# Side-chain replacements in a nanobody designed against dynein light chain

The target was dynein light chain from Opisthorchiidae.

Target sequence: MSEETQQRAVVKSAVMSEEMLNEAIYISADVVKKHKKQKKIAEEVKKAMDKKYGPTWHCVVGKDYGSFVTFDAKNLLFFYLDDQAILLFKRG

Starting nanobody, numbered sequentially along the chain: QVQLVESGGGLVQAGGSLRLSCAASGRISSDDEMAWFRQAPGKEREFVAAVMRGGLLVYADSVKGRFTISRDNAKNTVFLQMNSLKPEDTAVYYCAAGEGGRRSGIFGGWDYWGQGTQVTVSS

In silico complex, binder last:
Amino acid sequence: MSEETQQRAVVKSAVMSEEMLNEAIYISADVVKKHKKQKKIAEEVKKAMDKKYGPTWHCVVGKDYGSFVTFDAKNLLFFYLDDQAILLFKRG
Amino acid sequence: QVQLVESGGGLVQAGGSLRLSCAASGRISSDDEMAWFRQAPGKEREFVAAVMRGGLLVYADSVKGRFTISRDNAKNTVFLQMNSLKPEDTAVYYCAAGEGGRRSGIFGGWDYWGQGTQVTVSS
């Protein structure tokens, strides 16, 4: 179906290497294609990031929210993927 | 091996629209990444929009809702539809493409660049 084949991302804030940024967006895009529940999306994105880059990643998924977090240097990404706001950061 | 040629730039009044095209000569796979960047005088080149693998579209926050990137399924061409143009959009717009076939192509940077097309938005 045409809407399901065209995802859109808008990068709001990134303190992250270009390589990691691109990979995080691809990981998130794949997860969103497979899962629709926001908690499940957050869980799977976090798990994939932990596996690829080491622990400890945290992920929050929602439609509209404010956030303020402390994060390890160069490990923060906040972006929209379609109507989902995704916050991804490493801490701990 | 791959040459990128931008077209469609010009002078337009604020609030107006332009459509940029980028034609690739040589072989570019539908899985290769293509992007638009821009550079205003005295500023660093900045990301505008990209078509990434799997059809994923990525936009800078500064252009969301005003610019639309698209790709011609039958041709090696990417487009940038620019609406609601502002004087701050004035820049040379560059087309870029990632190296096709490389395992790390999505992170190898942008291997091919066009010569750029000038977009000037008058107030």

All structures and binding changes here were predicted by a computational model, and none was measured.

## Mutant 1

Glu33→Asp + Gly55→Glu + Val58→Asn altered the binder's CDR1 and CDR2 loops. Glu33 had hydrogen-bonded to target Tyr26, the Gly55 backbone had bonded to target Gln6, and Val58 had rested on target Ala9. According to the prediction, the mutant was far worse at holding the target, so the starting design remained the reference for comparison.

No reliable binding arrangement emerged, and the loss could not be traced to any one replacement.

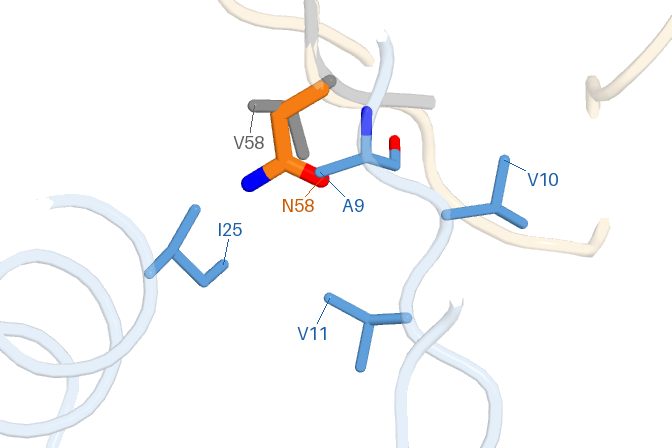
Val58→Asn near target Ala9, Val10, Val11 and Ile25, with the old side chain gray, the new one orange and target residues blue. Dashes in these pictures mark polar contacts in a single prediction; some don't hold up in repeat predictions, and the text doesn't count them.

## Mutant 2

Gly55→Ser added a small side chain in CDR2, where the glycine backbone had bonded to target Gln6. Modelled in complex with the target, this variant was seemingly a stronger binder, and it became the reference.

Ser55 formed a backbone-to-backbone hydrogen bond with target Gln7, and the neighbouring Gly54 backbone bonded to target Lys33, although binder Phe107 left target Glu19. Serine may have helped by adjusting the loop's backbone.

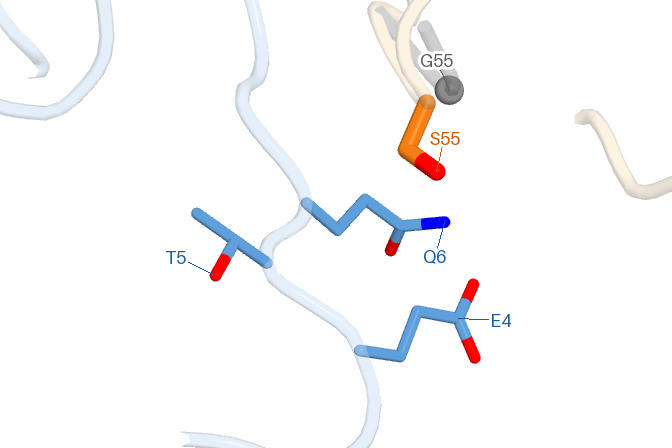
Gly55→Ser beside target Glu4, Thr5 and Gln6.

## Mutant 3

Leu56→Phe + Arg103→Lys + Ile106→Leu kept each residue's broad chemical class. Leu56 had packed against target Gln7 and Tyr26. In CDR3, Arg103 had grazed target Glu23 and Tyr26, and Ile106 had rested on target Leu21. For this variant, predicted affinity declined sharply.

Phe56 reached more of the target, including Ile25, Ala29 and Leu81, but left Tyr26. Neither new CDR3 residue held a contact, and both bonds gained with Ser55 disappeared. The larger ring's extra packing apparently did not offset these losses.

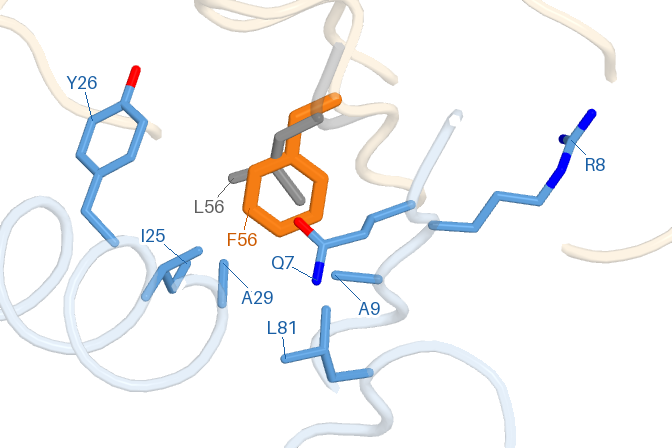
Leu56→Phe among target Gln7, Ile25, Tyr26, Ala29 and Leu81.

## Mutant 4

Gly54→Tyr + Leu56→Ser replaced the glycine whose backbone bonded to target Lys33 and the leucine lying against target Gln7 and Tyr26. With this pair, predicted binding weakened greatly.

The binder could not be placed with confidence. Serine may have supplied too little hydrophobic surface, or the loop may have needed glycine's flexibility at position 54.

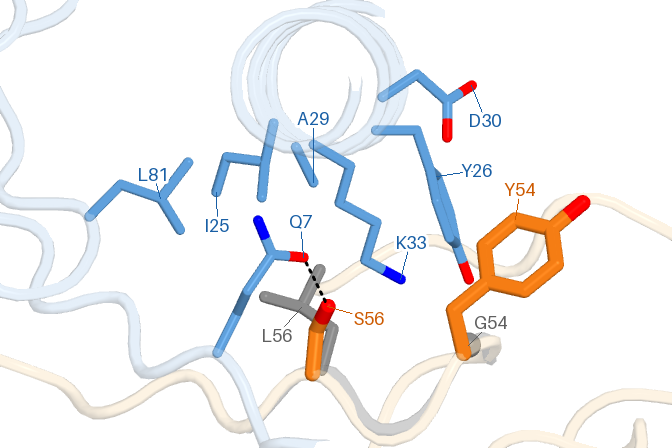
Gly54→Tyr + Leu56→Ser near target Gln7, Tyr26, Asp30 and Lys33.

## Mutant 5

Ser55→Tyr enlarged the residue whose backbone paired with target Gln7. The replacement made modelled binding weaker, and serine stayed.

Tyr55 kept the backbone bond and added packing against target Glu4 and Gln6, so the contacts did not explain the decline.

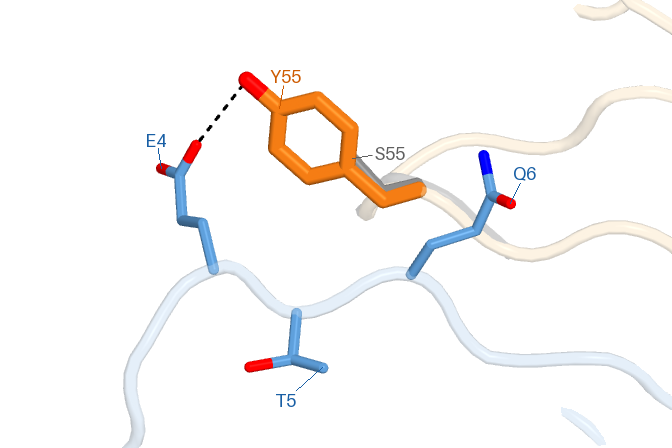
Ser55→Tyr beside target Glu4, Thr5 and Gln6.

## Mutant 6

Leu57→Ile + Tyr59→Thr + Arg103→Leu changed CDR2 and CDR3. Leu57 and Tyr59 had packed against target Gln6 and Arg8 respectively, their backbones pairing with target Gln7, Ala9 and Val11. Arg103 had only brushed the target helix. The predicted binding call was a large loss.

Ile57 kept its backbone bonds, and the Leu103 backbone bonded to target Asn22, but Thr59 lost both target Arg8 and Val11. An aromatic ring can lie along an arginine side chain as short threonine cannot, which plausibly contributed.

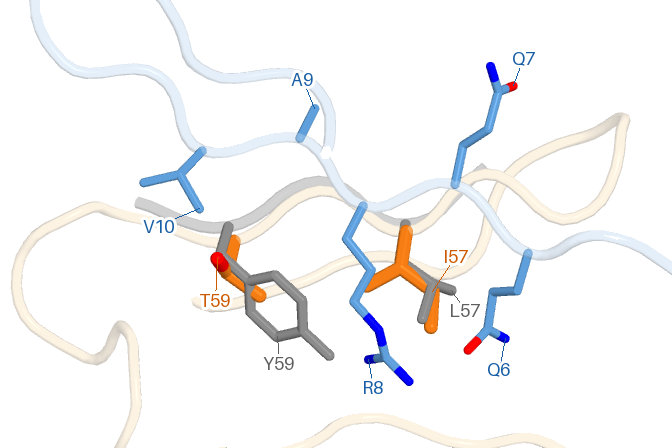
Leu57→Ile + Tyr59→Thr along target Gln6 to Val10.

## Mutant 7

Ser55→Gly + Tyr59→Phe + Gly108→Ser restored a glycine, removed a ring hydroxyl and added a small CDR3 side chain. Ser55 had paired with target Gln7, Tyr59 had lain on target Arg8, and the Gly108 backbone had bonded to target Glu18. The prediction made this mutant better at holding the target, and all three replacements entered the reference.

Phe59 kept tyrosine's contacts, suggesting that the hydroxyl was dispensable, and Gly55 bonded to target Gln6 again. Ser108 packed against target Glu18, while Ile106 gained a backbone bond to that glutamate and packing against target Asn22. A closer CDR3 fit on the helix may have outweighed the contacts lost by binder Gly54 and Val58, though no replacement could be credited alone.

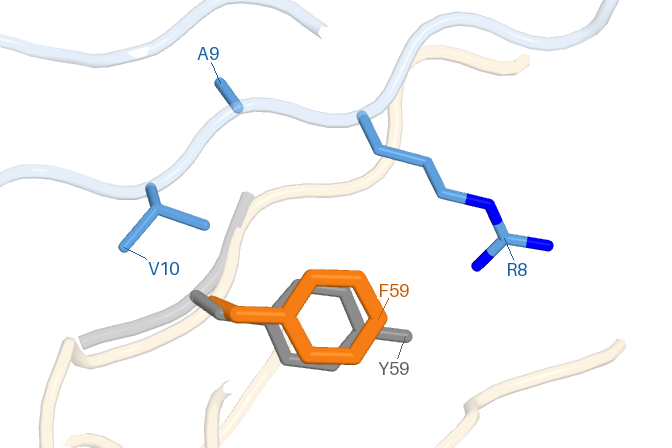
Tyr59→Phe beside target Arg8, Ala9 and Val10.

## Mutant 8

Leu56→Arg + Phe59→Asn put polar groups where leucine had touched target Gln7 and Tyr26 and phenylalanine had covered target Arg8. In the modelled complex, the variant appeared to be a far weaker binder.

The nanobody shifted, with Arg56 bonding to target Thr56 and the backbone of target Gly92, and Asn59 finding no stable partner. Removing two hydrophobic side chains probably unseated CDR2.

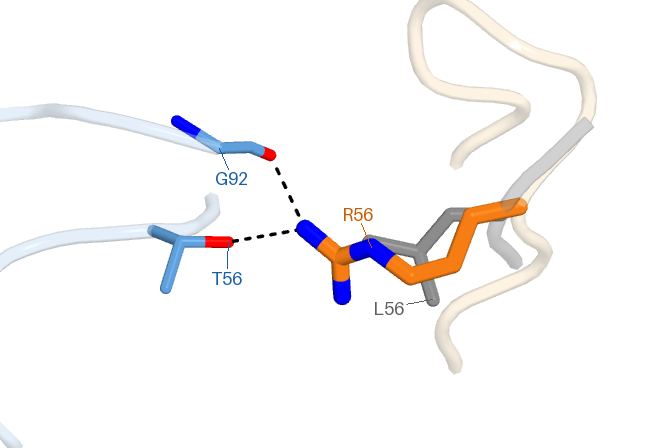
Leu56→Arg near target Thr56 and Gly92, with the old binder superimposed on the new pose.

## Mutant 9

Leu56→Gln + Gly105→Ser replaced the leucine against target Gln7 and Tyr26 and a CDR3 glycine that skimmed target Glu18. For this variant, computed affinity fell steeply.

No convincing complex was found. Glutamine's polar amide may have been a poor substitute for leucine against the tyrosine ring, but Ser105 could also have contributed.

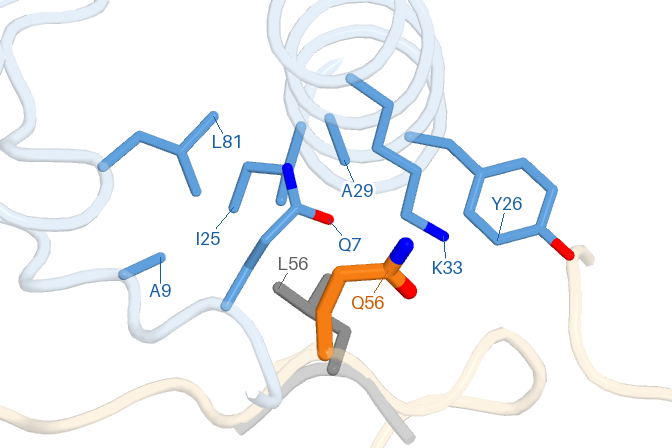
Leu56→Gln among target Gln7, Ile25, Tyr26 and Ala29.

## Mutant 10

Leu56→Tyr + Phe107→Asn + Ser108→Thr changed the same leucine and two CDR3 residues. Phe107 had packed against target Val11, Glu18 and Leu21, and Ser108 against that same glutamate. With these replacements, modelled binding weakened severely.

The model settled on no dependable placement. Crowding at binder position 56 and loss of the ring at 107 were both possible causes.

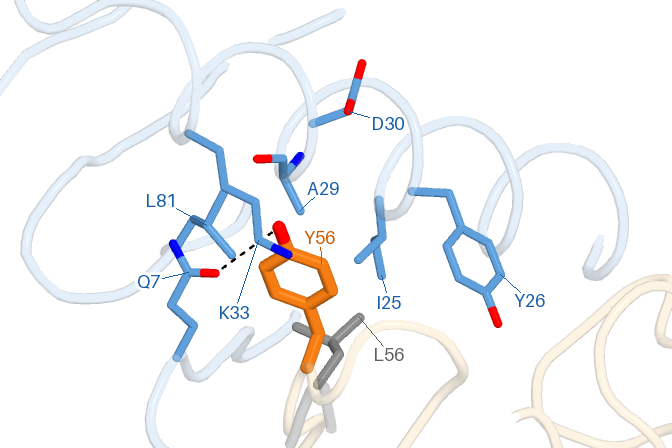
Leu56→Tyr among target Gln7, Tyr26, Ala29 and Asp30.

## Mutant 11

Glu33→Tyr + Leu57→Lys + Ile106→Pro involved all three CDRs. Glu33 had bonded to target Tyr26, Leu57 had packed against target Gln6 and Arg8, and Ile106 had engaged target Glu18, Leu21 and Asn22. The combination made predicted binding far weaker.

Tyr33 kept the hydrogen bond. Lys57 kept the backbone pairing but traded its packing for a bond to target Gln6. Pro106 only grazed the helix, and positions 106 and 107 lost their backbone bonds to target Glu18. Proline's lack of an amide hydrogen, and lysine's charge near target Arg8, may both have hurt.

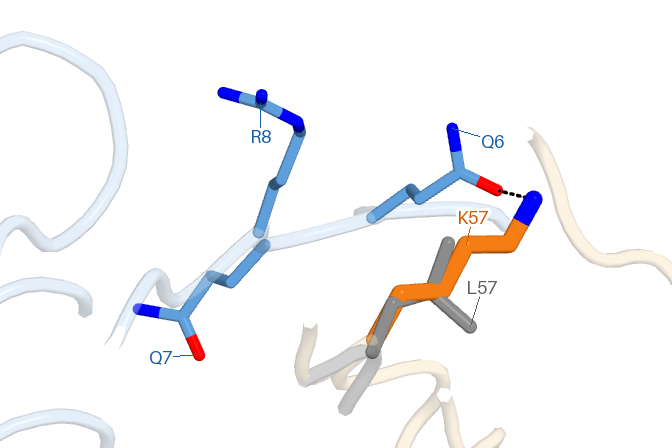
Leu57→Lys beside target Gln6, Gln7 and Arg8.

## Mutant 12

Gly105→Lys placed a positive charge where the binder's glycine had lightly touched target Glu18. The computed binding call was a loss.

Lys105 merely brushed target Glu18, Glu19 and Asn22, forming no salt bridge. Binder Ile106 and Phe107 lost their backbone bonds to target Glu18, and Ile106 left target Leu21 while bonding to Asn22. The long side chain seemed to disturb its neighbours' fit.

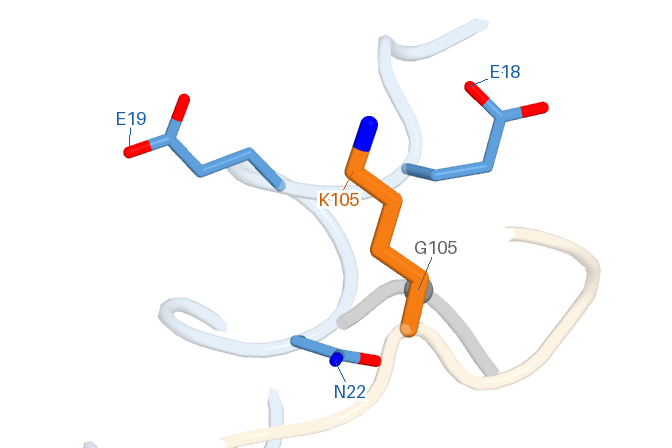
Gly105→Lys near target Glu18, Glu19 and Asn22.

## Mutant 13

Glu33→Tyr + Arg53→Pro + Ser104→Arg replaced two binder residues that contacted target Tyr26 and a serine that grazed target Asn22. According to the prediction, the mutant held the target less well.

Tyr33 lost the hydrogen bond to target Tyr26, and Pro53 kept its backbone bond there without the packing. The Arg104 backbone bonded to target Asn22, but Ile106 lost its bond to target Glu18 and Phe107 left target Val11. A looser hold on the helix was a plausible cause.

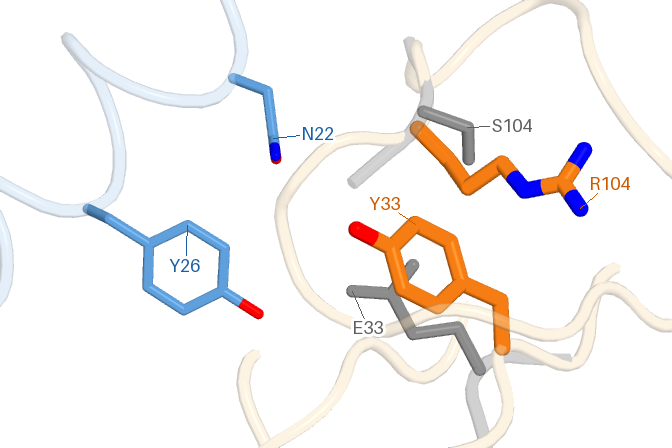
Glu33→Tyr + Ser104→Arg near target Asn22 and Tyr26.

## Mutant 14

Leu57→Gln + Phe59→Trp changed two CDR2 residues that packed against target Arg8 and paired with the target backbone. Modelled with the target, this variant was seemingly a much weaker binder.

Gln57 added hydrogen bonds to target Gln6 and Arg8, while Trp59 reached target Val10 but lost the backbone bond to Val11. The contacts mostly grew and did not readily explain so large a drop.

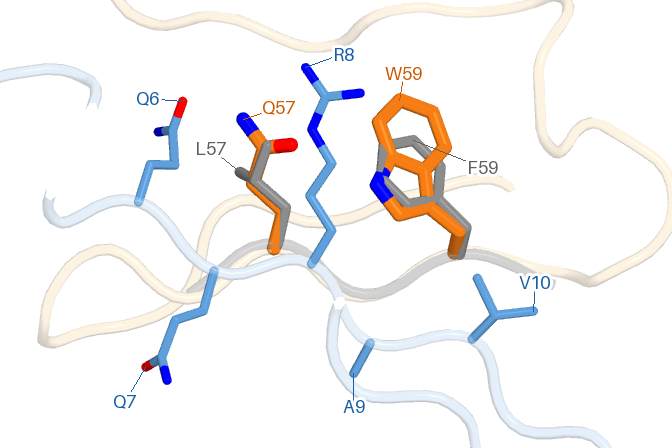
Leu57→Gln + Phe59→Trp along target Gln6 to Val10.

## Mutant 15

Phe59→Ile + Gly105→Lys + Ile106→Gly replaced the ring on target Arg8, the glycine near target Glu18 and the side chain on target Leu21 and Asn22. For this variant, expected affinity declined.

The binder shifted, gaining helix contacts through its Glu33 and Phe37. Ile59 kept the backbone pairing but packed against target Val10 instead of Arg8, and neither Lys105 nor Gly106 held a contact. The new packing apparently failed to repay what was lost.

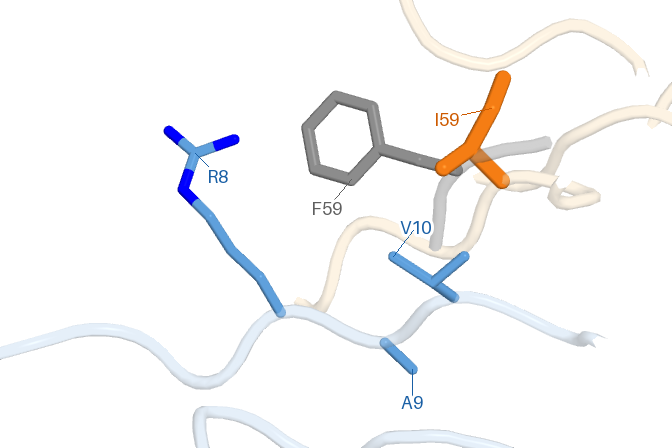
Phe59→Ile beside target Arg8, Ala9 and Val10.

## Mutant 16

Gly100→Ala + Phe107→Tyr lay within CDR3. Gly100 had made no lasting contact, whereas Phe107 had packed against target Val11, Glu18 and Leu21. With this pair, predicted binding improved, and both replacements joined the reference.

Ala100 still had no stable partner. Tyr107 kept its hold on target Glu18 and Leu21, and Ser108 gained backbone and side-chain hydrogen bonds to that glutamate. These bonds may have outweighed the loss of target Val11 contacts from binder positions 59 and 107. Either replacement could have been responsible, alanine perhaps by stiffening the loop.

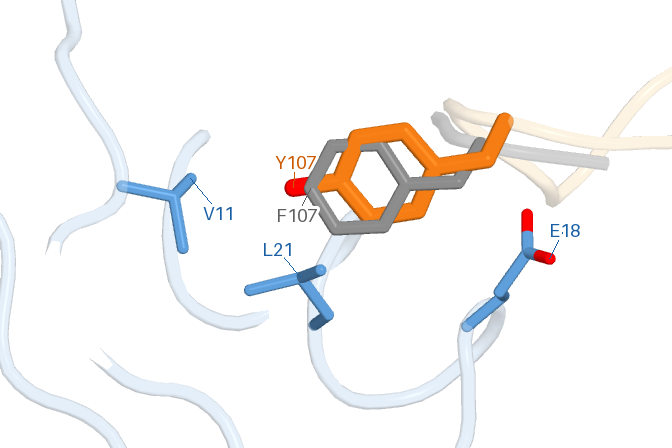
Phe107→Tyr near target Val11, Glu18 and Leu21.

## Mutant 17

Ser108→Thr added a methyl group to the serine bonded to target Glu18. It made predicted binding essentially no different, and the reference kept serine.

Thr108 preserved the hydrogen bonds and added packing against the glutamate, suggesting that either small hydroxyl side chain served.

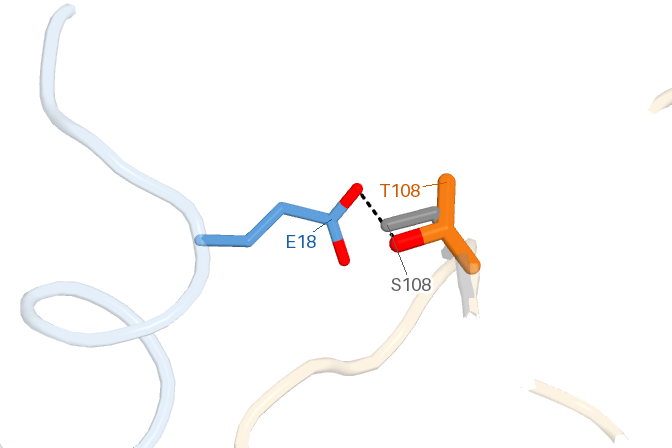
Ser108→Thr beside target Glu18.

## The resulting design and the target's preferences

Mutant 16 was the best overall and was predicted to bind far better than the start, with a confidently modelled interface. It carried Tyr59→Phe + Gly100→Ala + Phe107→Tyr + Gly108→Ser.

Final sequence: QVQLVESGGGLVQAGGSLRLSCAASGRISSDDEMAWFRQAPGKEREFVAAVMRGGLLVFADSVKGRFTISRDNAKNTVFLQMNSLKPEDTAVYYCAAGEAGRRSGIYSGWDYWGQGTQVTVSS

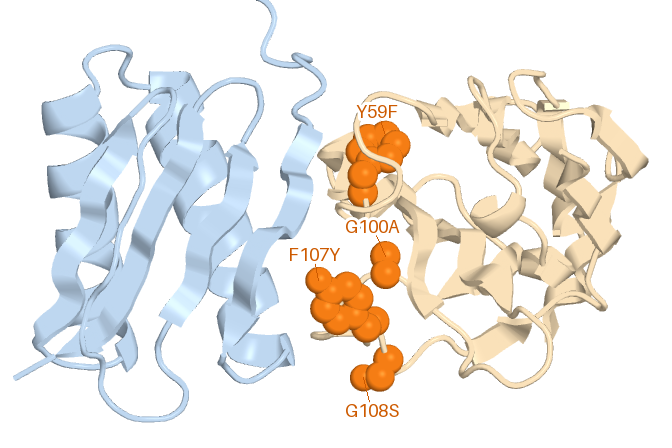
The final complex, with the target pale blue, the binder pale orange and side chains that differ from the start as orange spheres.

The predictions favored a CDR2 backbone paired with target Gln7 and Ala9, supported by hydrophobic side chains: Leu56 against target Tyr26, Leu57 against target Gln6 and Arg8, and phenylalanine or tyrosine at 59 against target Arg8. Every mutant that replaced either leucine fared far worse, although each also carried other replacements. Binder position 55 suited glycine or serine. Binder Arg53 also rested on target Tyr26, and framework Asp61, never varied, formed a salt bridge with target Lys12.

On the target helix, the predictions favored a CDR3 that offered backbone hydrogen bonds to Glu18 and Asn22 while covering Leu21. In the binder, that meant glycine at 105, isoleucine at 106, an aromatic ring at 107 and serine or threonine at 108. They argued against tyrosine at 55 and lysine at 105 and, less directly, against polar or bulkier residues in place of the CDR2 leucines, even when these added contacts.